Redesigning a minibinder against UspA

The binder covers a surface of Protein UspA, from Bacillales incertae sedis, made up of one side of a long helix, the loops and short helix leading into it, and a neighbouring strand. Every structure here is computed, and every change in binding is a prediction rather than a measurement.

Target sequence: MLEKILLPYDGSSHAKKAVELVKKLCAGSESRCRVTVMYVLEPYTPPPEAAALDVDWAGVAERSGQAIVADAVQALRERGIAADPIVAVGRPAEEIVGEAKRGGYELIVIGRRGLGLFGEIVLGSVSHKVLHLAPCPVLIAQ

Starting binder, 76 residues: SREELMDRRFRRVIKGVIEKKKEIAKKRGMTEKEVAEELLAMLMVIKQKFESGEDEKELEEEFDAFEEKVEKWLKQ

Structure prediction before any mutation:
């Protein structure tokens, strides 16, 4: 019985395909799925132009992360799927694996291609690490 | 390079926020800090979508929506 799903999400088109795959997996049993939508904020270094701004950069980053996960949470909830957000700070693969170990998830659904600096079509470094370290099955959306 | 061009664009937009935040704050009844934080959070969403590999057309639409919001705020 597949009940608790971890869905790493960064707002990209690849992450949106993972959301669609979760919708398909839960189709016909939406009320039995529980999805945690997780975004990982990498530590942010503001550009030099922003150095003079008196802003709470941690708060800015948190607000941006909440906006990102809200899209996916809303899309899942509109389908009747229980969805809750997590915004974590750290290295994406490490935070995702750590949450999977803590939360007792039955499945991780993640996009195939993570962030590629050069636009290459490869399994992203985050997805690769999650596949190797996850304590549960991993489904890669394409 | 694509990253260099986009980095320069993000920097120009941040400079625009610095230049306009005082006028926006006055018109909106907000602090300059609140204005900067709201606009920078929106810009950070765009930056994260760029880093995640979103295509240029989608990114241009996001930048256009950002600029429309700033202009709307300046009119009030």
């Amino acid at each position: 019985m597949l009940e608790k799903i971890l869905l790493p999400y960064d707002g990209s088109s690849h992450a949106k395909k993972a959301v669609e795959l979760v919708k398909k997996l839960c189709a016909g049993s939406e009320s039995r799925c529980r999805v945690t939508v997780m975004y990982v904020l990498e530590p942010y270094t503001p550009p030099p132009e922003a150095a003079a701004l008196d802003v709470d950069w941690a708060g800015v980053a948190e607000r941006s992360g909440q906006a990102i996960v809200a899209d996916a949470v809303q899309a899942l909830r509109e389908r009747g799927i229980a969805a809750d957000p997590i915004v974590a700070v750290g290295r994406p693969a490490e935070e995702i694996v750590g949450e999977a170990k803590r939360g007792g998830y039955e499945l991780i659904v993640i996009g195939r291609r993570g962030l590629g600096l050069f636009g290459e079509i490869v399994l992203g470094s985050v997805s690769h690490k999650v596949l190797h370290l996850a304590p549960c099955p991993v489904l890669i959306a394409q | 390079s694509r990253e260099e061009l986009m980095d320069r664009r993000f920097r120009r937009v941040i400079k625009g926020v610095i230049e306009k935040k005082k006028e926006i704050a006055k018109k909106r009844g907000m602090t300059e800090k609140e204005v900067a934080e709201e606009l920078l959070a929106m810009l950070m969403v765009i930056k994260q979508k760029f880093e995640s590999g979103e295509d240029e057309k989608e990114l241009e639409e996001e930048f256009d929506a950002f600029e429309e919001k700033v202009e709307k705020w300046l009119k009030q």

The binder's first helix lies against the target from Pro47 to Leu53, while its second runs along the target's long helix towards Tyr39 and Asp10. Each mutant is built from, and compared with, the best design so far, called the reference.

1. The mutation p.Arg11Lys changes a residue in the binder's first helix that packs against the target's Glu49 and forms a salt bridge with it. Is this mutant predicted to retain less affinity than the reference? No, it retains about the same. Lysine keeps both interactions, which suggests that either long, positive side chain will serve. The starting design remains the reference.

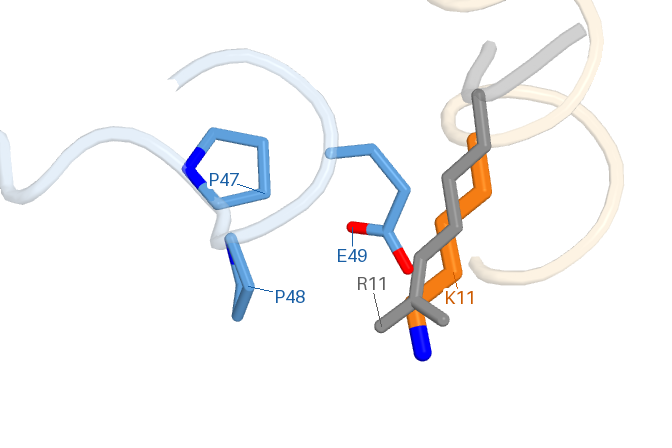
The site of p.Arg11Lys, with the old side chain in gray, the new one in orange and the target's Pro47, Pro48 and Glu49 in blue. In every panel, a dashed line is a polar contact in that particular model; the description keeps to bonds found in a majority of the models.

2. In the binder's second helix, p.Lys47Leu replaces a lysine that grazes the target's Tyr44. Does the modelled binder bind better with leucine? No, about the same. Leucine packs on Tyr44, and binder Glu54 reaches target Ser13, but binder Ala41 and Met44 lose their packing on target Arg63 and Ser64, respectively. Gains and losses may cancel, and lysine stays.

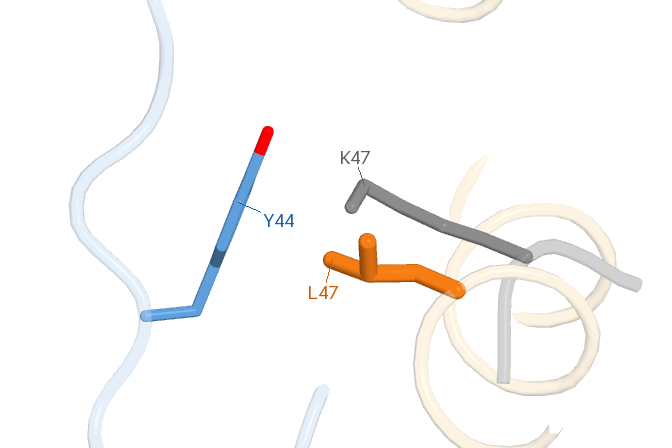
The mutation p.Lys47Leu beside the target's Tyr44.

3. Binder Lys33, also in the second helix, brushes the target's loop of Asp54, Val55 and Asp56. Compare p.Lys33Tyr with the reference: which is predicted to bind more tightly? The reference is. The mutant cannot be placed on the target with confidence, so there are no reliable contacts to explain the loss. Perhaps a rigid ring fits poorly beside this acidic loop. The mutation is dropped.

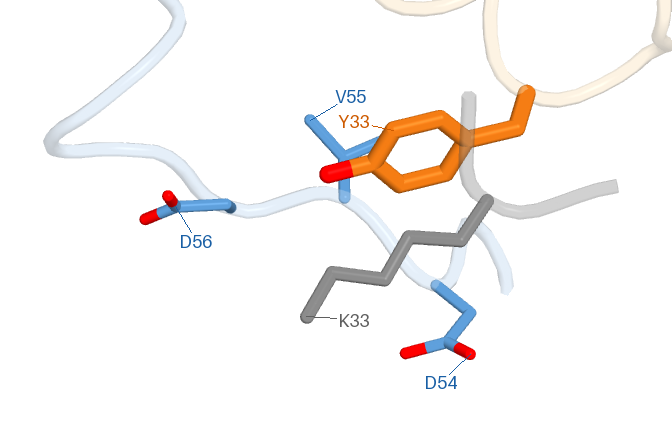
The mutation p.Lys33Tyr with the target's Asp54, Val55 and Asp56.

4. The mutation p.Ala41Gly removes a methyl group in the second helix that rests on the target's Arg63. Does predicted affinity fall? No, it holds about level. Glycine only skims target Val60 and Ser64, and the binder's neighbouring residues lose packing on Val55 and Ser64. A new salt bridge from binder Lys33 to target Asp54 may compensate. Alanine remains in the reference.

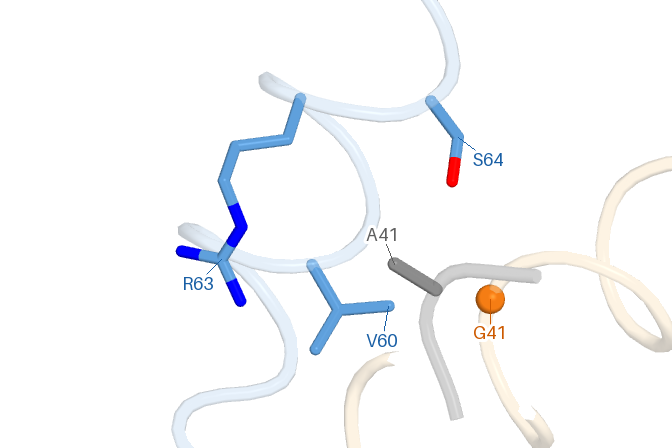
The mutation p.Ala41Gly with the target's Val60, Arg63 and Ser64.

5. Near the start of the binder's first helix, p.Glu3Asp shortens an acidic side chain that has no lasting contact with the target. Is binding expected to improve? No, it is about the same. Aspartate also makes no steady contact, so the target probably has little to distinguish them by. The reference stands.

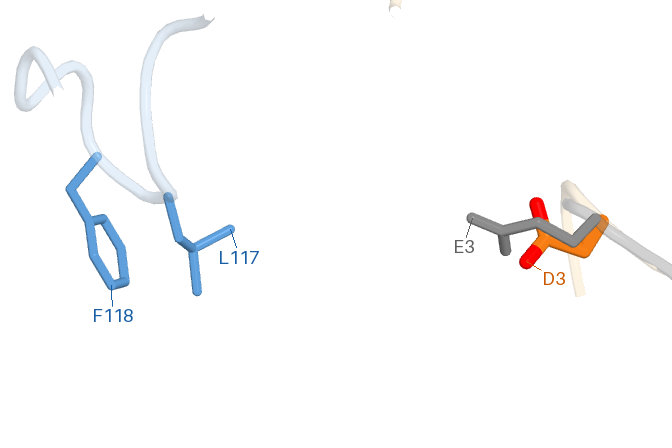
The mutation p.Glu3Asp, drawn with the target's Leu117 and Phe118.

6. With p.Lys33Thr, the binder lysine that brushes the target's Asp54 to Asp56 becomes short and uncharged. Which is predicted to bind more tightly, mutant or reference? Neither; they look equivalent. Threonine still grazes Asp54 and Val55, while binder Met44 slips off target Ser64. The positive charge seems dispensable, but removing it earns nothing, and lysine stays.

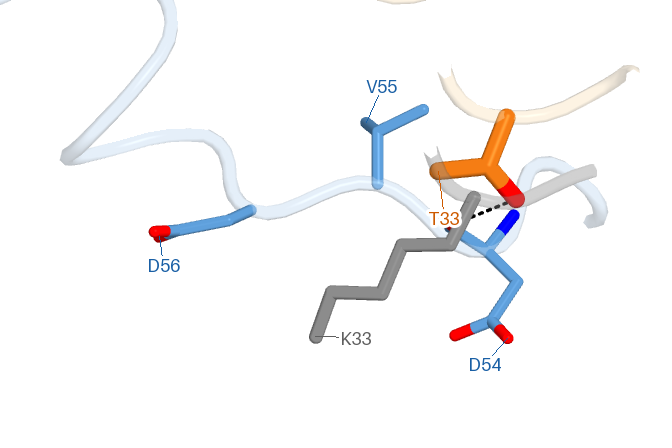
The mutation p.Lys33Thr with the target's Asp54, Val55 and Asp56.

7. Binder Val45 packs on Ser64 and Ile68 of the target's long helix. Does p.Val45Ala retain less affinity in the prediction? No, about as much. Alanine hardly reaches either residue, binder Ala41 and Met44 lose packing on target Arg63 and Ser64, and binder Glu51 approaches the like-charged target Glu42. These contacts do not explain why affinity holds, though valine's packing may simply matter little. Valine is kept.

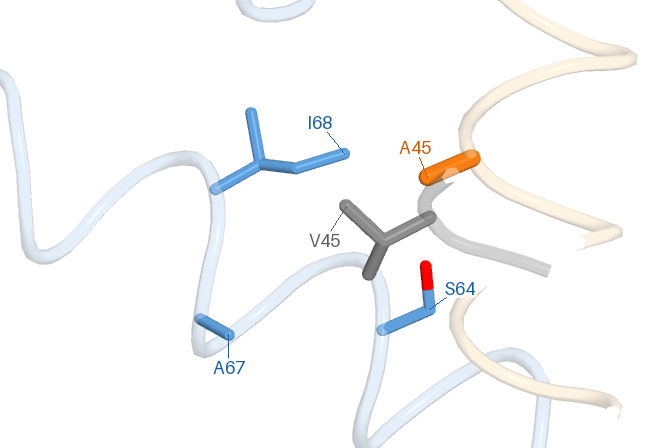
The mutation p.Val45Ala with the target's Ser64, Ala67 and Ile68.

8. Towards the end of the binder's second helix, p.Glu51Tyr replaces a glutamate in faint contact with the target's Gly116. Does the modelled binder bind better with tyrosine? No, about the same. The ring finds no steady partner, which probably makes its extra surface useless. Binder Lys49 gains packing on target Ser12, while binder Ala41 and Met44 again lose Arg63 and Ser64. The reference is unchanged.

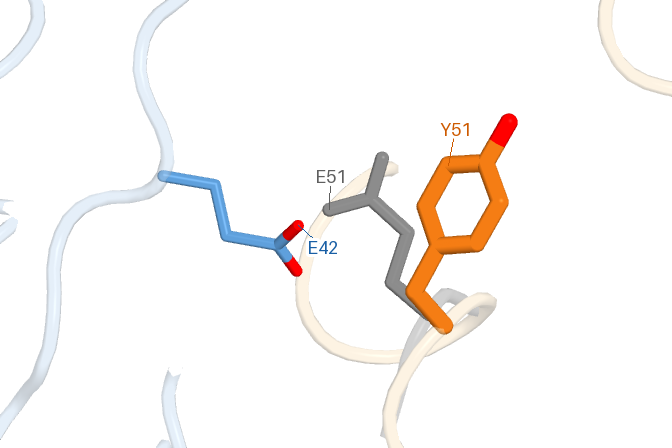
The mutation p.Glu51Tyr and the target's Glu42, with the old binder laid onto the new pose.

9. The mutation p.Glu38Gly strips away a side chain in the second helix that only just meets the target's Arg63. Which of the two designs has the tighter predicted binding? Neither; they are comparable. Glycine remains in marginal contact with Arg63, suggesting that the opposite charges were never usefully paired. Glutamate stays.

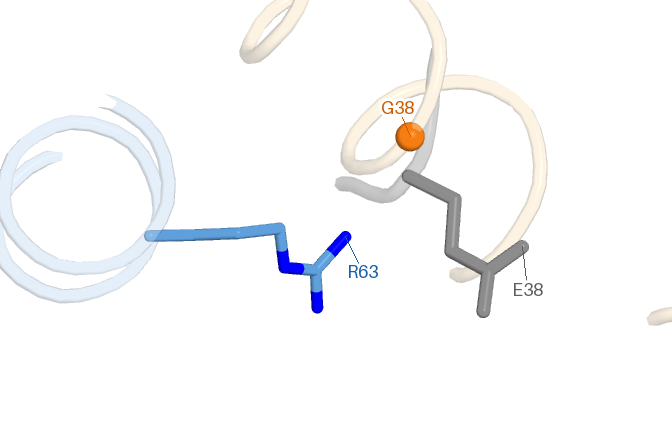
The mutation p.Glu38Gly beside the target's Arg63.

10. With p.Glu51Asp, the binder residue grazing the target's Gly116 keeps its charge but becomes shorter. Is the mutant expected to retain less affinity? No, much the same. Aspartate lightly touches target Gly116 and Leu117. Together with the tyrosine result, this suggests a peripheral position, and the starting design is still the reference.

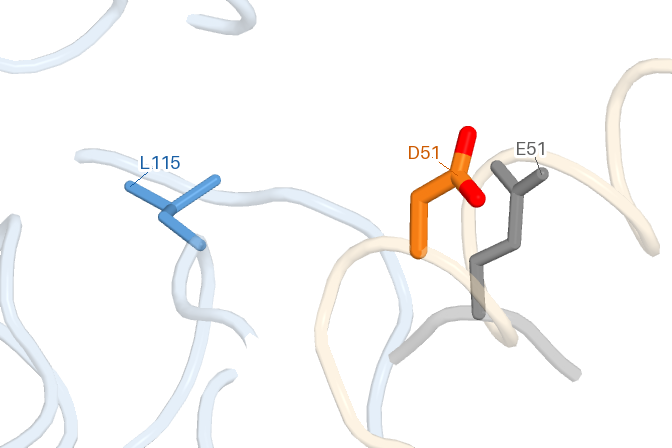
The mutation p.Glu51Asp, drawn with the target's Leu115.

11. Binder Gln48, in the second helix, hydrogen bonds to the target's Tyr39 and packs on Tyr39 and Ile68. Is the binder predicted to bind better with p.Gln48Phe? Yes, better. The hydrogen bond is gone, but the ring packs on target Tyr39, Leu41, Ser64 and Ile68, and the backbone of binder Ala41 gains a hydrogen bond to Ser64. Covering this largely nonpolar patch between strand and helix probably outweighs the lost polar contact. This mutant becomes the reference.

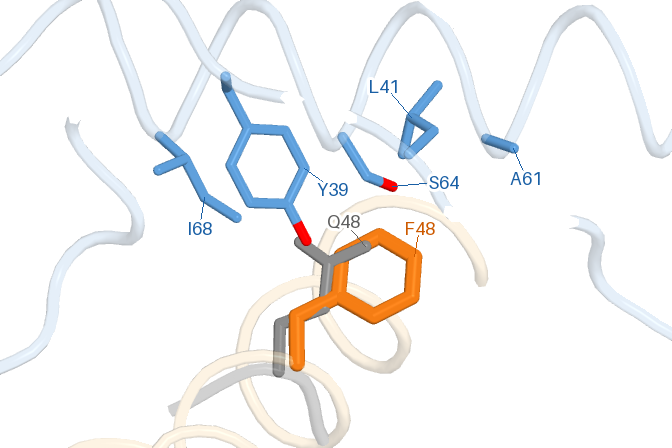
The mutation p.Gln48Phe with the target's Tyr39, Leu41, Ala61, Ser64 and Ile68.

12. The mutation p.Val45Gln puts a longer, polar side chain where the binder packs on the target's Ser64 and Ile68. Which is predicted to bind more tightly, this mutant or the Phe48 reference? The reference is. Glutamine keeps those contacts, but binder Ala41 loses target Arg63, and both Met44 and Phe48 lose Ser64. New contacts from binder Arg11 to target Pro47 and binder Glu37 to target Arg63 do not rescue it. Since alanine was tolerated, glutamine may be too long or too polar beside the ring. Valine stays.

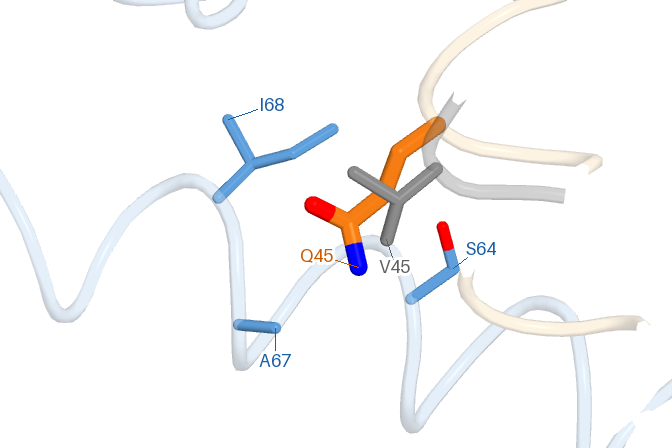
The mutation p.Val45Gln with the target's Ser64, Ala67 and Ile68.

13. In the reference, binder Met44 lies mid-interface against the target's Tyr44, Trp57, Val60, Ala61 and Ser64. Does p.Met44Leu retain less predicted affinity? No, it holds more. Leucine keeps all this packing except that on Ser64, so added contacts cannot explain the gain. A compact, less flexible side chain may suit the hydrophobic hollow better and give up less freedom on binding. Leu44 joins Phe48 in the reference.

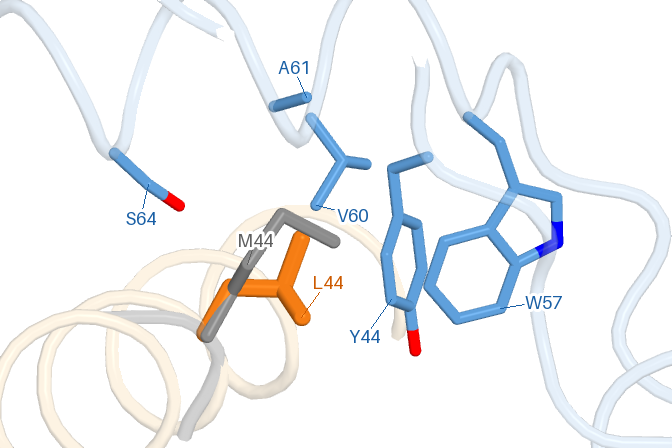
The mutation p.Met44Leu with the target's Tyr44, Trp57, Val60, Ala61 and Ser64.

14. The mutation p.Lys33Arg keeps a positive charge where the binder skims the target's Asp54, Val55 and Asp56. Is binding predicted to be better? No, about the same. Arginine touches the loop just as lightly and forms no salt bridge, while binder Ile14 loses its packing on target Glu49. Merely being near acidic residues appears to offer little, and lysine stays.

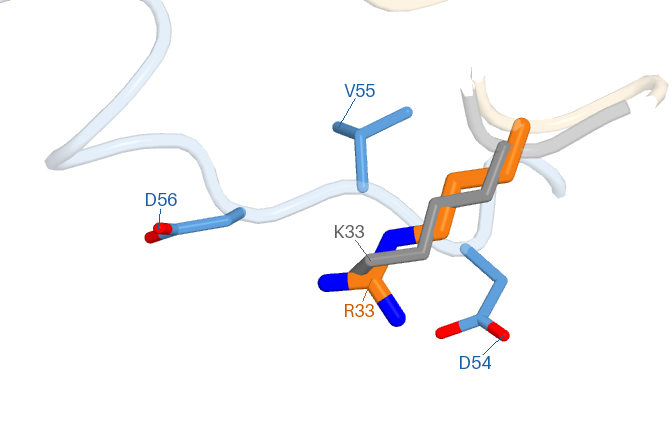
The mutation p.Lys33Arg with the target's Asp54, Val55 and Asp56.

15. At the end of the second helix, binder Ser52 packs against the target's Asp10 and hydrogen bonds to it. Compare p.Ser52Asn with the reference: which is expected to bind more tightly? Neither; they look alike. Asparagine packs on Asp10 and bonds to its backbone, while binder Ile14 loses target Glu49. One small polar residue seems to stand in for the other, so serine remains.

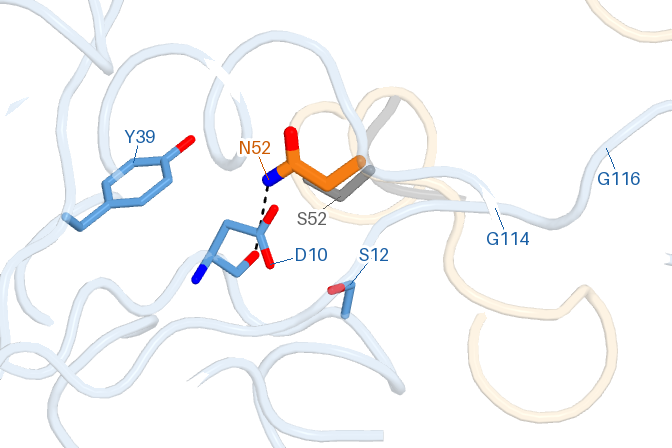
The mutation p.Ser52Asn with the target's Asp10, Ser12, Tyr39, Gly114 and Gly116.

16. Binder Ala41 now packs on the target's Arg63, with its backbone hydrogen bonded to Ser64. Is p.Ala41Thr predicted to retain less affinity? No, it holds more. Threonine keeps both interactions and adds packing on Ser64. Elsewhere, binder Ile18 reaches target Ala52, and binder Glu37 forms a salt bridge with Arg63. Threonine probably fills space that neither alanine nor glycine can, and the mutation is carried forward.

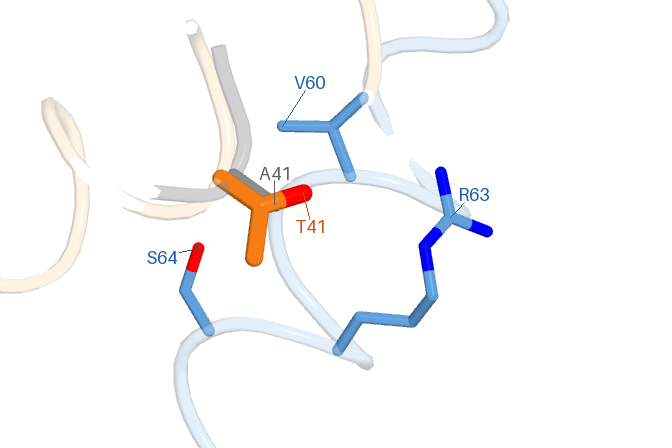
The mutation p.Ala41Thr with the target's Val60, Arg63 and Ser64.

The best design combines p.Gln48Phe, p.Met44Leu and p.Ala41Thr. It is predicted to bind far better than the starting design, and its interface is modelled with confidence.

Final binder: SREELMDRRFRRVIKGVIEKKKEIAKKRGMTEKEVAEELLTMLLVIKFKFESGEDEKELEEEFDAFEEKVEKWLKQ

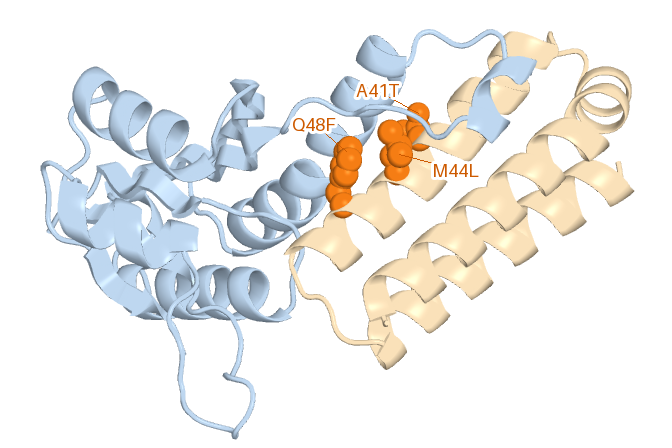
The final complex, with the target in pale blue, the binder in pale orange and the side chains that differ from the start as orange spheres.

The predictions favor a close fit along one face of the binder's second helix. Position 48 wants an aromatic ring over the target's Leu41 and Ile68, position 44 a compact hydrophobic side chain against Tyr44, Trp57, Val60 and Ala61, and position 41 a modest one, such as threonine, against Arg63 and Ser64.

Around this core, binder Ile14, Ile18 and Leu40 cover the target from Pro47 to Trp57, and binder Glu37 pairs with target Arg63, though none of these binder residues is tested by mutation. A positive residue at binder position 11 suits target Glu49, and a small polar one at 52 suits target Asp10. The changes tried at binder positions 3, 38, 47 and 51 offer no predicted gain. The models favor keeping position 45 small and nonpolar, avoiding glutamine there, and avoiding tyrosine at 33.